The starting design is a nanobody against an ester cyclase from an Actinomycetes bacterium.

Target sequence: MRQMVLKVGVATLAAVVLHRLRRRHRGGHEDVVRAYFDAWSDGDGEAMRDLVSDDYQAHVHMLEGTEERDADELISVVGSHAEAFSEVDYELHEVISHNGCVAVRATMHASHEETGRDGEIDGIAILRFDGDRIAEEWSSWDYLGLAGQLGLVESA

Starting nanobody: EVQLQASGGGLVQAGGSLRLSCAASGSSRRPFINAWYRQSPGKERELVAKSRLFLTSYADSVKGRFTISNDAAKNTVDLQMNSLKPEDTAVYYCNALFIRIRGDGIHSKDVWGQGTQVTVSS

Computed backbone of the complex, before any changes:
Amino acid sequence: MRQMVLKVGVATLAAVVLHRLRRRHRGGHEDVVRAYFDAWSDGDGEAMRDLVSDDYQAHVHMLEGTEERDADELISVVGSHAEAFSEVDYELHEVISHNGCVAVRATMHASHEETGRDGEIDGIAILRFDGDRIAEEWSSWDYLGLAGQLGLVESA
Amino acid sequence: EVQLQASGGGLVQAGGSLRLSCAASGSSRRPFINAWYRQSPGKERELVAKSRLFLTSYADSVKGRFTISNDAAKNTVDLQMNSLKPEDTAVYYCNALFIRIRGDGIHSKDVWGQGTQVTVSS
Repeated sequence: MRQMVLKVGVATLAAVVLHRLRRRHRGGHEDVVRAYFDAWSDGDGEAMRDLVSDDYQAHVHMLEGTEERDADELISVVGSHAEAFSEVDYELHEVISHNGCVAVRATMHASHEETGRDGEIDGIAILRFDGDRIAEEWSSWDYLGLAGQLGLVESA
Repeated sequence: EVQLQASGGGLVQAGGSLRLSCAASGSSRRPFINAWYRQSPGKERELVAKSRLFLTSYADSVKGRFTISNDAAKNTVDLQMNSLKPEDTAVYYCNALFIRIRGDGIHSKDVWGQGTQVTVSS
């Protein structure tokens, strides 16, 4: 009687396990990033608080230079964003995970309450993770373009 | 011409709250930046809060206590001040920055409101 031995080599099993762990880890961070932009779209400050670390720090490039934002300020801005815009949708294009960071290229679509005009702008963000929470963000969005679309900057 | 009018100042005990309002009149133009500044006796005027679009920033000394917001119904830019301290005692000024892009470049104009006194007693 031939002995049928299902031989799973230690190296092969280790490779399968490492591959699944790497996929879960990258998938986990990308899922958090999608939830992060959903919280912006929904104006959901409670959800956002659960996605960022207590020591969260953002570096937002503005016309006048870089502005800094902590977790409490992030929650406040999520609220003011939701007051300023309706029908908000962040469309994610590239989502690239590497070494505990996720880079995103996205388009924001929204209706501006004050002017009744629609806005559509692109942006890029890099989000650094500490465990399963976003700990740091560097972002640049076309806010001058948005202001122009909304009539907040006059042009000839 | 655009004119700004700040209101809502007054006397309040430490730990109390005030809401300042800045009303605009005289033009249908919309500012690019809205801001609140304050000046204490013997000190230089300092930025307290700034808003552009929906984005806000605050001086470190007021973070978590003050909130700048737009009230579209009243056409005002408001500053909600909570957990007030004696150190917040100052004349508060609102400011709006207008930007126009023309063929010969970027043009800007700052508009300032008259101040409103805030006094926080211990």

Residues are numbered sequentially along each chain, not by an antibody scheme, and all mutations are in the nanobody. Structures and outcomes alike come from computer prediction, with nothing measured in an experiment.

In CDR3, Ile99 and Ile101 pack against target Val153 and form backbone hydrogen bonds with the target's C-terminal tail. In CDR2, Leu53, Phe54 and Leu55 gather around target Tyr143, while Lys50 and Arg52 form salt bridges with target Glu64 and Glu67, respectively. In CDR1, Arg29 pairs with target Glu154, and Phe32 rests on a hydrophobic patch.

## Variant 1

What does Ile101His do in CDR3?

Result: The variant is predicted to bind more weakly. Ile101 lies against target Val153 and Ser155, its backbone bonded to Glu154 and Ala156. Histidine is more polar and may suit this extended pairing less well, though there is no reliable pose to confirm it.

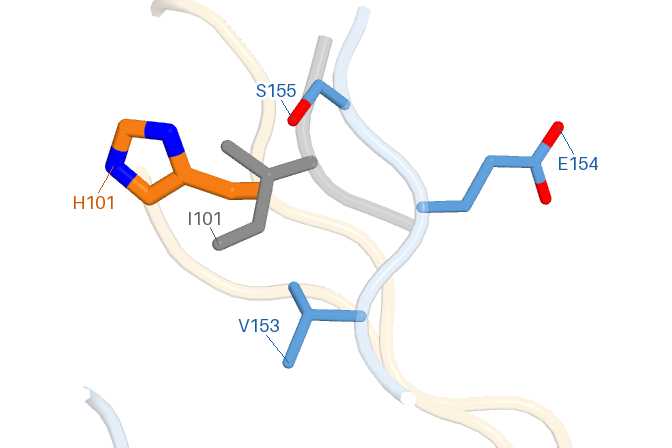
Ile101His beside target Val153, Glu154 and Ser155, with the old side chain gray, the new one orange and target residues blue. These views use one predicted model apiece and draw its polar contacts as dashes; the text counts only contacts that most of the models share.

## Variant 2

How does Thr56Asn/Ile106Leu compare with the start?

Result: It is predicted to bind more tightly and becomes the baseline, the design on which further mutations build. Either residue at position 56 only grazes target Val77 and Ser80. Ile106 has no consistent partner, whereas Leu106 reaches target Leu63 and Leu144. That hydrophobic packing is a plausible cause, but neither mutation is tested alone.

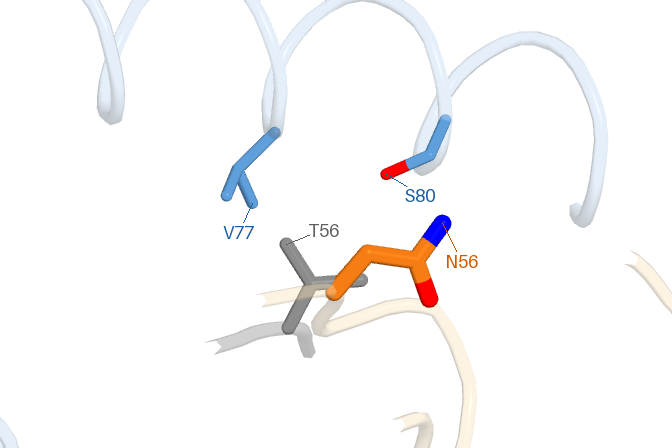
Thr56Asn near target Val77 and Ser80.

## Variant 3

What follows from Phe32Glu/Arg52Gly?

Result: Predicted binding is much weaker. In the baseline, Phe32 contacts target Leu63, Ala147 and Val153, while Arg52 lies on target Met62 and pairs with Glu64 and Glu67. The variant cannot be placed confidently. A charge on the hydrophobic patch and the removal of salt bridges could both be costly.

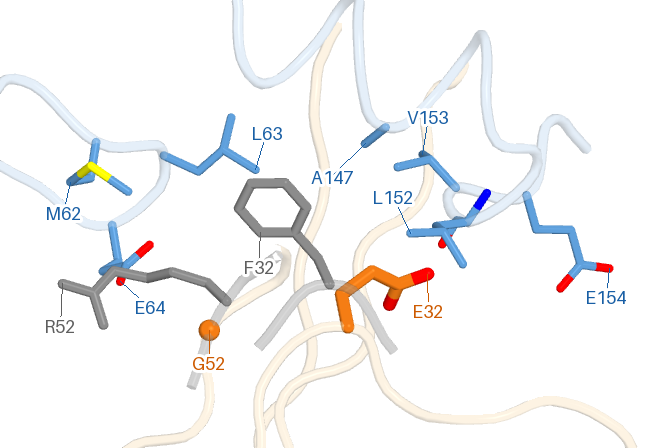
Phe32Glu/Arg52Gly among target Met62, Leu63, Glu64, Ala147 and Val153.

## Variant 4

How does Arg29Ala affect the design?

Result: It is predicted to bind more weakly. Arg29 both packs against target Glu154 and forms a salt bridge with it. Alanine is probably too small to maintain contact, although the new arrangement is uncertain.

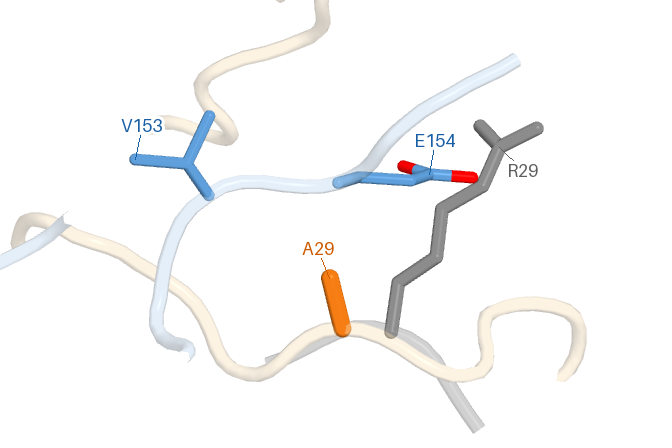
Arg29Ala beside target Val153 and Glu154.

## Variant 5

What happens with Ile99Arg?

Result: This variant is predicted to bind far more weakly. Ile99 rests on target Val153 and bonds to the Glu154 backbone. No dependable pose emerges with arginine, whose long, charged side chain presumably fits this nonpolar site poorly.

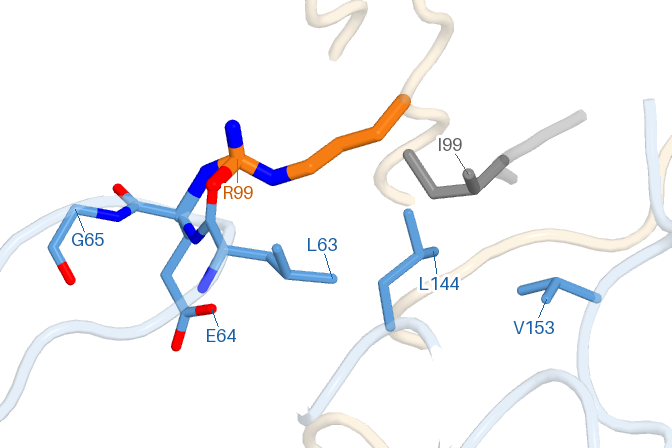
Ile99Arg near target Leu63, Glu64, Leu144 and Val153.

## Variant 6

What is the effect of Ser57Leu in CDR2?

Result: Predicted binding is about the same, and the baseline stays. Serine and leucine alike only brush target Glu67, so the added hydrophobic bulk seems to find little to cover.

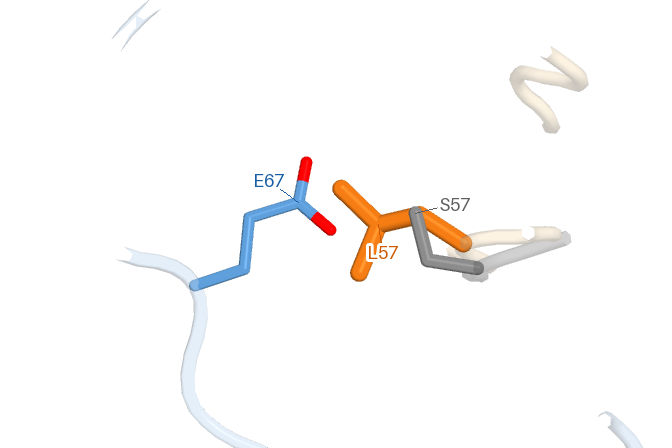
Ser57Leu beside target Glu67.

## Variant 7

How does Phe32Tyr/Ile99Leu fare?

Result: The pair is predicted to bind much more tightly, and both mutations enter the baseline. Tyr32 keeps target Leu63 but trades Ala147 and Val153 for packing and a hydrogen bond with Glu64. Tyrosine's ring and hydroxyl plausibly suit this boundary between nonpolar and acidic surface. Leu99 preserves the packing against target Val153 and the backbone bond to Glu154.

The pose also shifts. Binder Phe54 leaves target Val77, Ser80 and His81 for His112 and Leu150, and binder Arg52 approaches the like-charged target Arg69. Neither mutation can be credited separately.

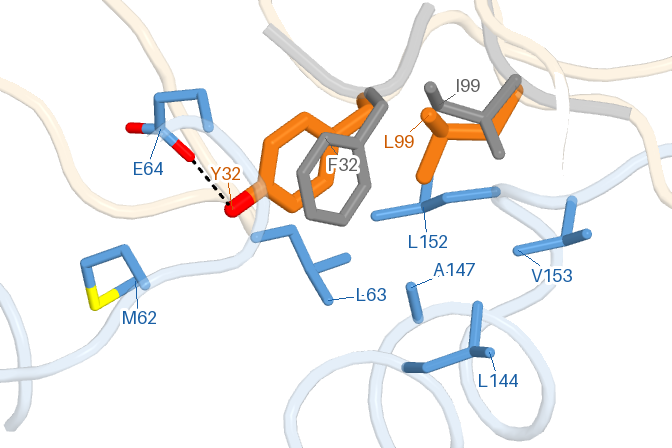
Phe32Tyr/Ile99Leu among target Leu63, Glu64, Ala147 and Val153.

## Variant 8

What does Arg52Val/Phe54Lys do to this baseline?

Result: Much weaker binding is predicted. Valine cannot reproduce Arg52's salt bridges with target Glu64 and Glu67, and lysine brings a charge where Phe54 meets target His112, Leu150 and Leu152. Either change might be responsible, and the variant's placement is unresolved.

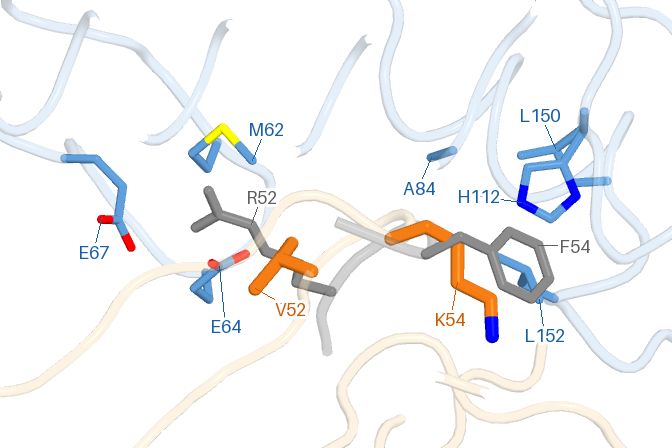
Arg52Val/Phe54Lys with target Glu64, Glu67, His112, Leu150 and Leu152.

## Variant 9

Arg29Phe/Arg52Tyr introduces aromatic rings. What is the outcome?

Result: The design is predicted to bind far more weakly. Phe29 retains target Val153 and Glu154, adds Gly151 and removes a positive charge near target Arg117. Tyr52 still touches target Met62 but forms no salt bridges, and binder Tyr32 loses its hydrogen bond. These polar losses may outweigh the gains, even though binder Lys50 now pairs with target Glu64.

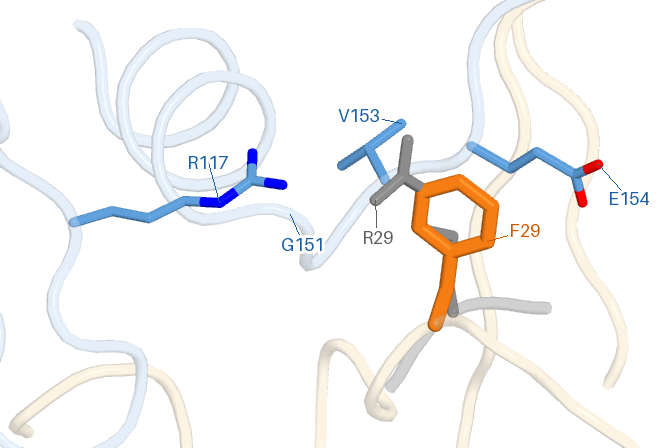
Arg29Phe near target Arg117, Gly151, Val153 and Glu154.

## Variant 10

What comes of Arg30Leu in CDR1?

Result: Modelled binding is much weaker. Arg30 forms a salt bridge with target Glu114 in the baseline, whereas leucine simply packs against Glu114 and Leu152. Binder Tyr32 also loses its hydrogen bond to target Glu64, and binder Phe54 returns to target Val77, Ser80 and His81. The salt bridge may therefore help hold the shifted pose.

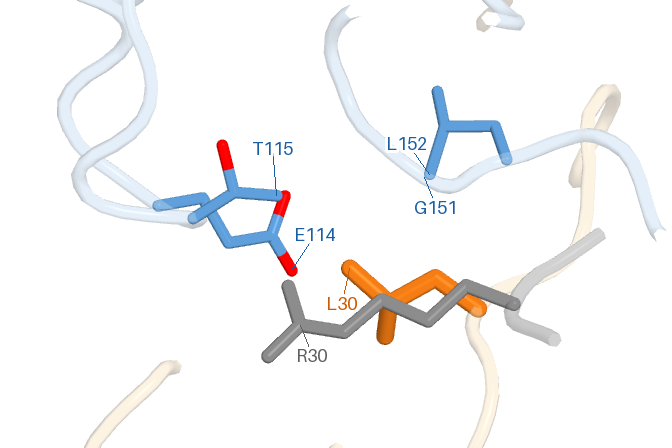
Arg30Leu beside target Glu114, Thr115 and Leu152.

## Variant 11

How does Ile33Val/Leu53Asn compare?

Result: It is predicted to bind much more weakly. Ile33 contacts target Glu64, and Leu53 sits against Tyr143, Leu146 and Ala147 on a target helix. Polar asparagine probably suits that hydrophobic face poorly, but the shorter valine may contribute, and there is no trustworthy pose to inspect.

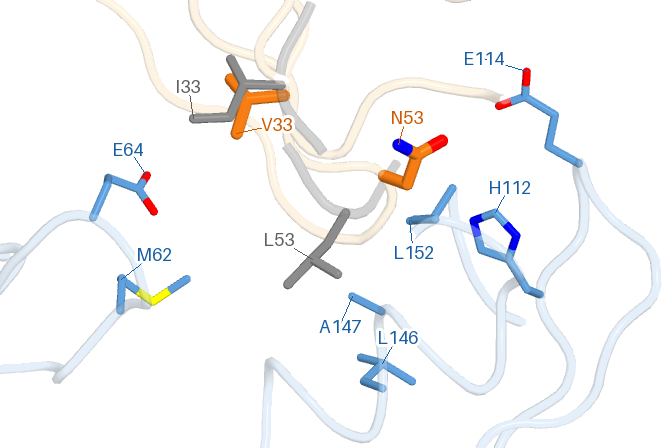
Ile33Val/Leu53Asn with target Glu64, Leu146 and Ala147.

## Variant 12

What does Arg30Met do?

Result: Weaker binding is predicted. Methionine only skims target Gly151 and Leu152, and the salt bridge to Glu114 is gone. Together with the leucine result, this suggests that position 30 benefits from charge in a way that length or hydrophobicity cannot replace.

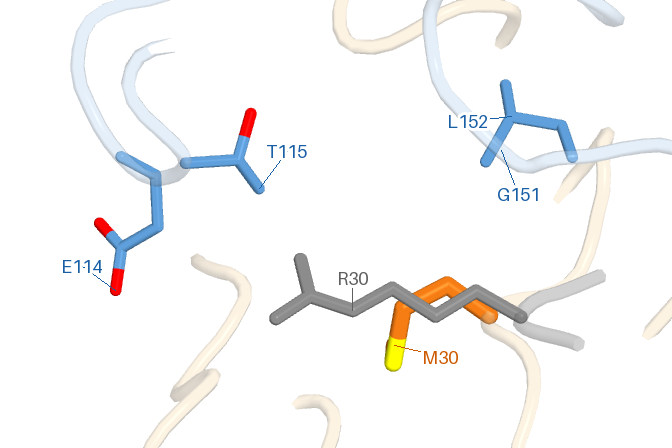
Arg30Met beside target Glu114, Gly151 and Leu152.

## Variant 13

How does the design respond to Asn56Lys?

Result: It is predicted to bind more tightly, and Lys56 joins the baseline. Both residues make a backbone hydrogen bond to target Ser80, so the contacts do not explain the gain. Longer-range attraction to the acidic target is one possibility.

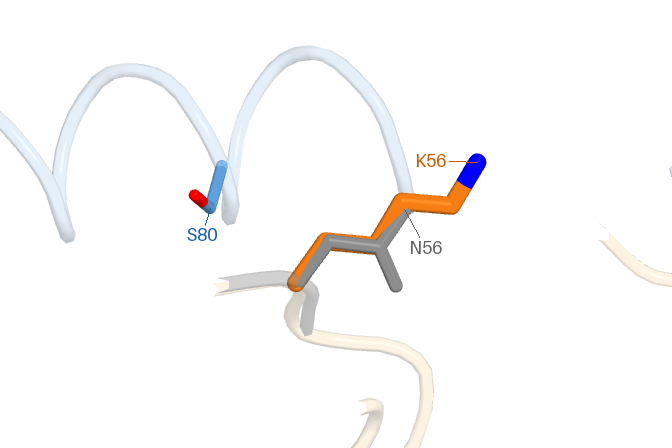
Asn56Lys beside target Ser80.

## Variant 14

What is the effect of Ser28Thr/Arg52Gln?

Result: The pair is predicted to bind far more weakly. Thr28 lacks serine's hydrogen bond to target Glu154. Neutral Gln52 scarcely reaches target Met62 and gives up the salt bridges to Glu64 and Glu67, while binder Tyr32 loses its hydrogen bond. This fits a need for charge at position 52 without isolating it.

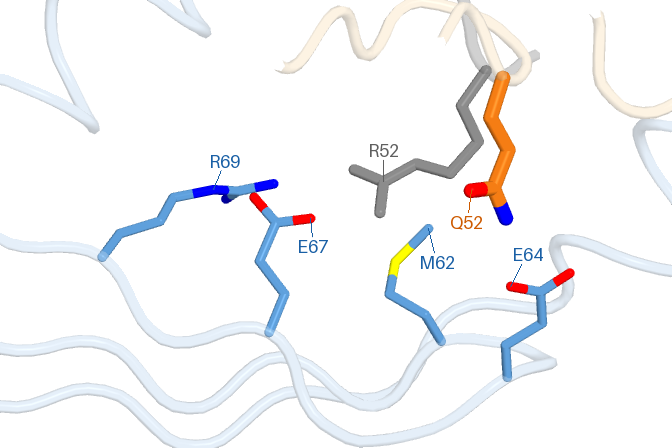
Arg52Gln among target Met62, Glu64, Glu67 and Arg69.

## Variant 15

What happens with Arg30Ile/Leu53Phe?

Result: Predicted binding weakens greatly. Phe53 keeps leucine's contacts with target Tyr143, Leu146 and Ala147 and adds Leu152. Ile30 also touches target Leu152 but loses the Glu114 salt bridge. That loss echoes the other replacements of Arg30, although a cost from the larger ring cannot be excluded.

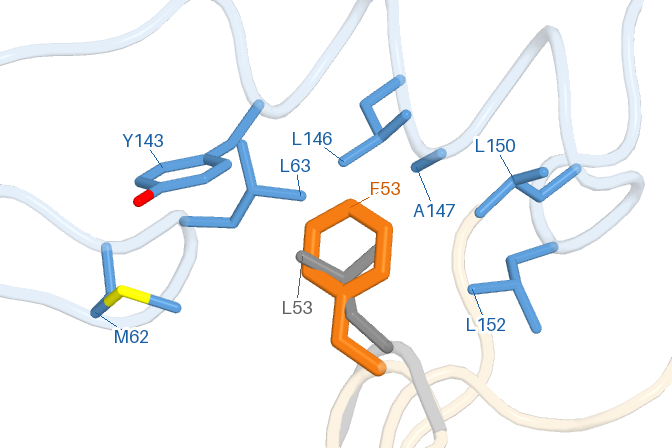
Leu53Phe near target Tyr143, Leu146, Ala147 and Leu152.

## Variant 16

How does Arg29Asn/Phe54Tyr fare?

Result: It is predicted to bind about as tightly as the baseline, which is retained. Asn29 keeps target Val153 and Glu154 without placing a like charge near Arg117. Tyr54 preserves the ring's packing and adds a hydrogen bond to the backbone of target Leu150, but binder Ile101 loses its backbone bond to target Ala156. The gains and losses may cancel.

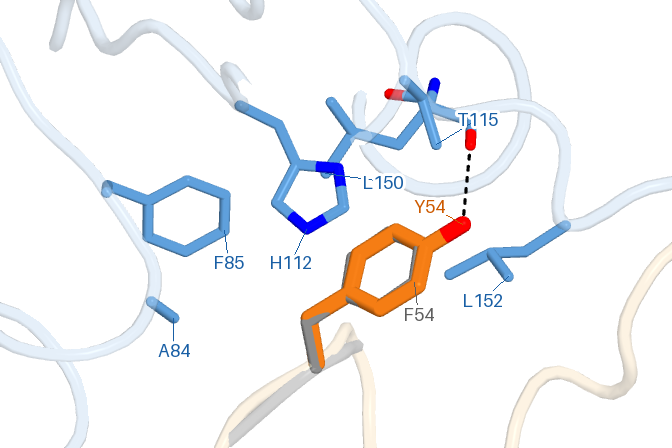
Phe54Tyr among target His112, Leu150 and Leu152.

## What this target wants

The best design is variant 13, which carries Phe32Tyr/Thr56Lys/Ile99Leu/Ile106Leu. It is predicted to bind much more tightly than the start, with a confidently modelled interface.

Final nanobody: EVQLQASGGGLVQAGGSLRLSCAASGSSRRPYINAWYRQSPGKERELVAKSRLFLKSYADSVKGRFTISNDAAKNTVDLQMNSLKPEDTAVYYCNALFLRIRGDGLHSKDVWGQGTQVTVSS

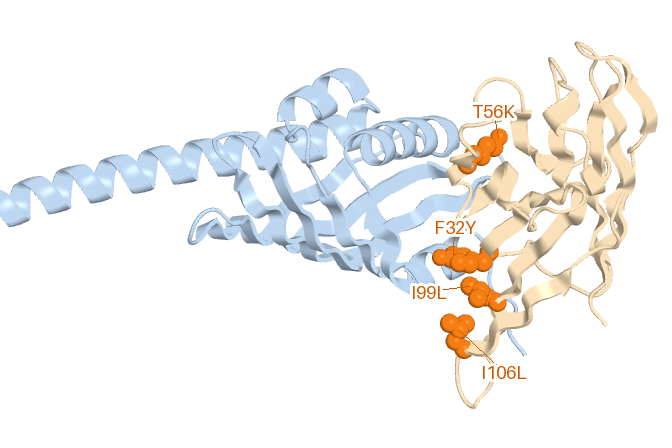
The final complex, with the target pale blue, the binder pale orange and side chains that differ from the start as orange spheres.

The predictions favor hydrophobic contacts flanked by positive charges. Binder Leu53 and Leu106 cover the target helix spanning Tyr143 to Ala147, and an aromatic ring at position 54 meets target His112, Leu150 and Leu152. Aliphatic residues at binder positions 99 and 101 pack against target Val153 while their backbones pair with the tail.

Around these, the predictions favor Arg30 facing target Glu114, Arg52 facing target Glu64 and Glu67, and lysine at position 56. Tyr32, introduced alongside Leu99, supplies a hydrogen bond to target Glu64. The evidence for Arg52 is consistent but comes entirely from paired mutations.

Changes to avoid, by the same predictions, include neutralizing Arg30 or Arg52, trimming position 29 to alanine, and putting charged or strongly polar side chains at the hydrophobic contacts.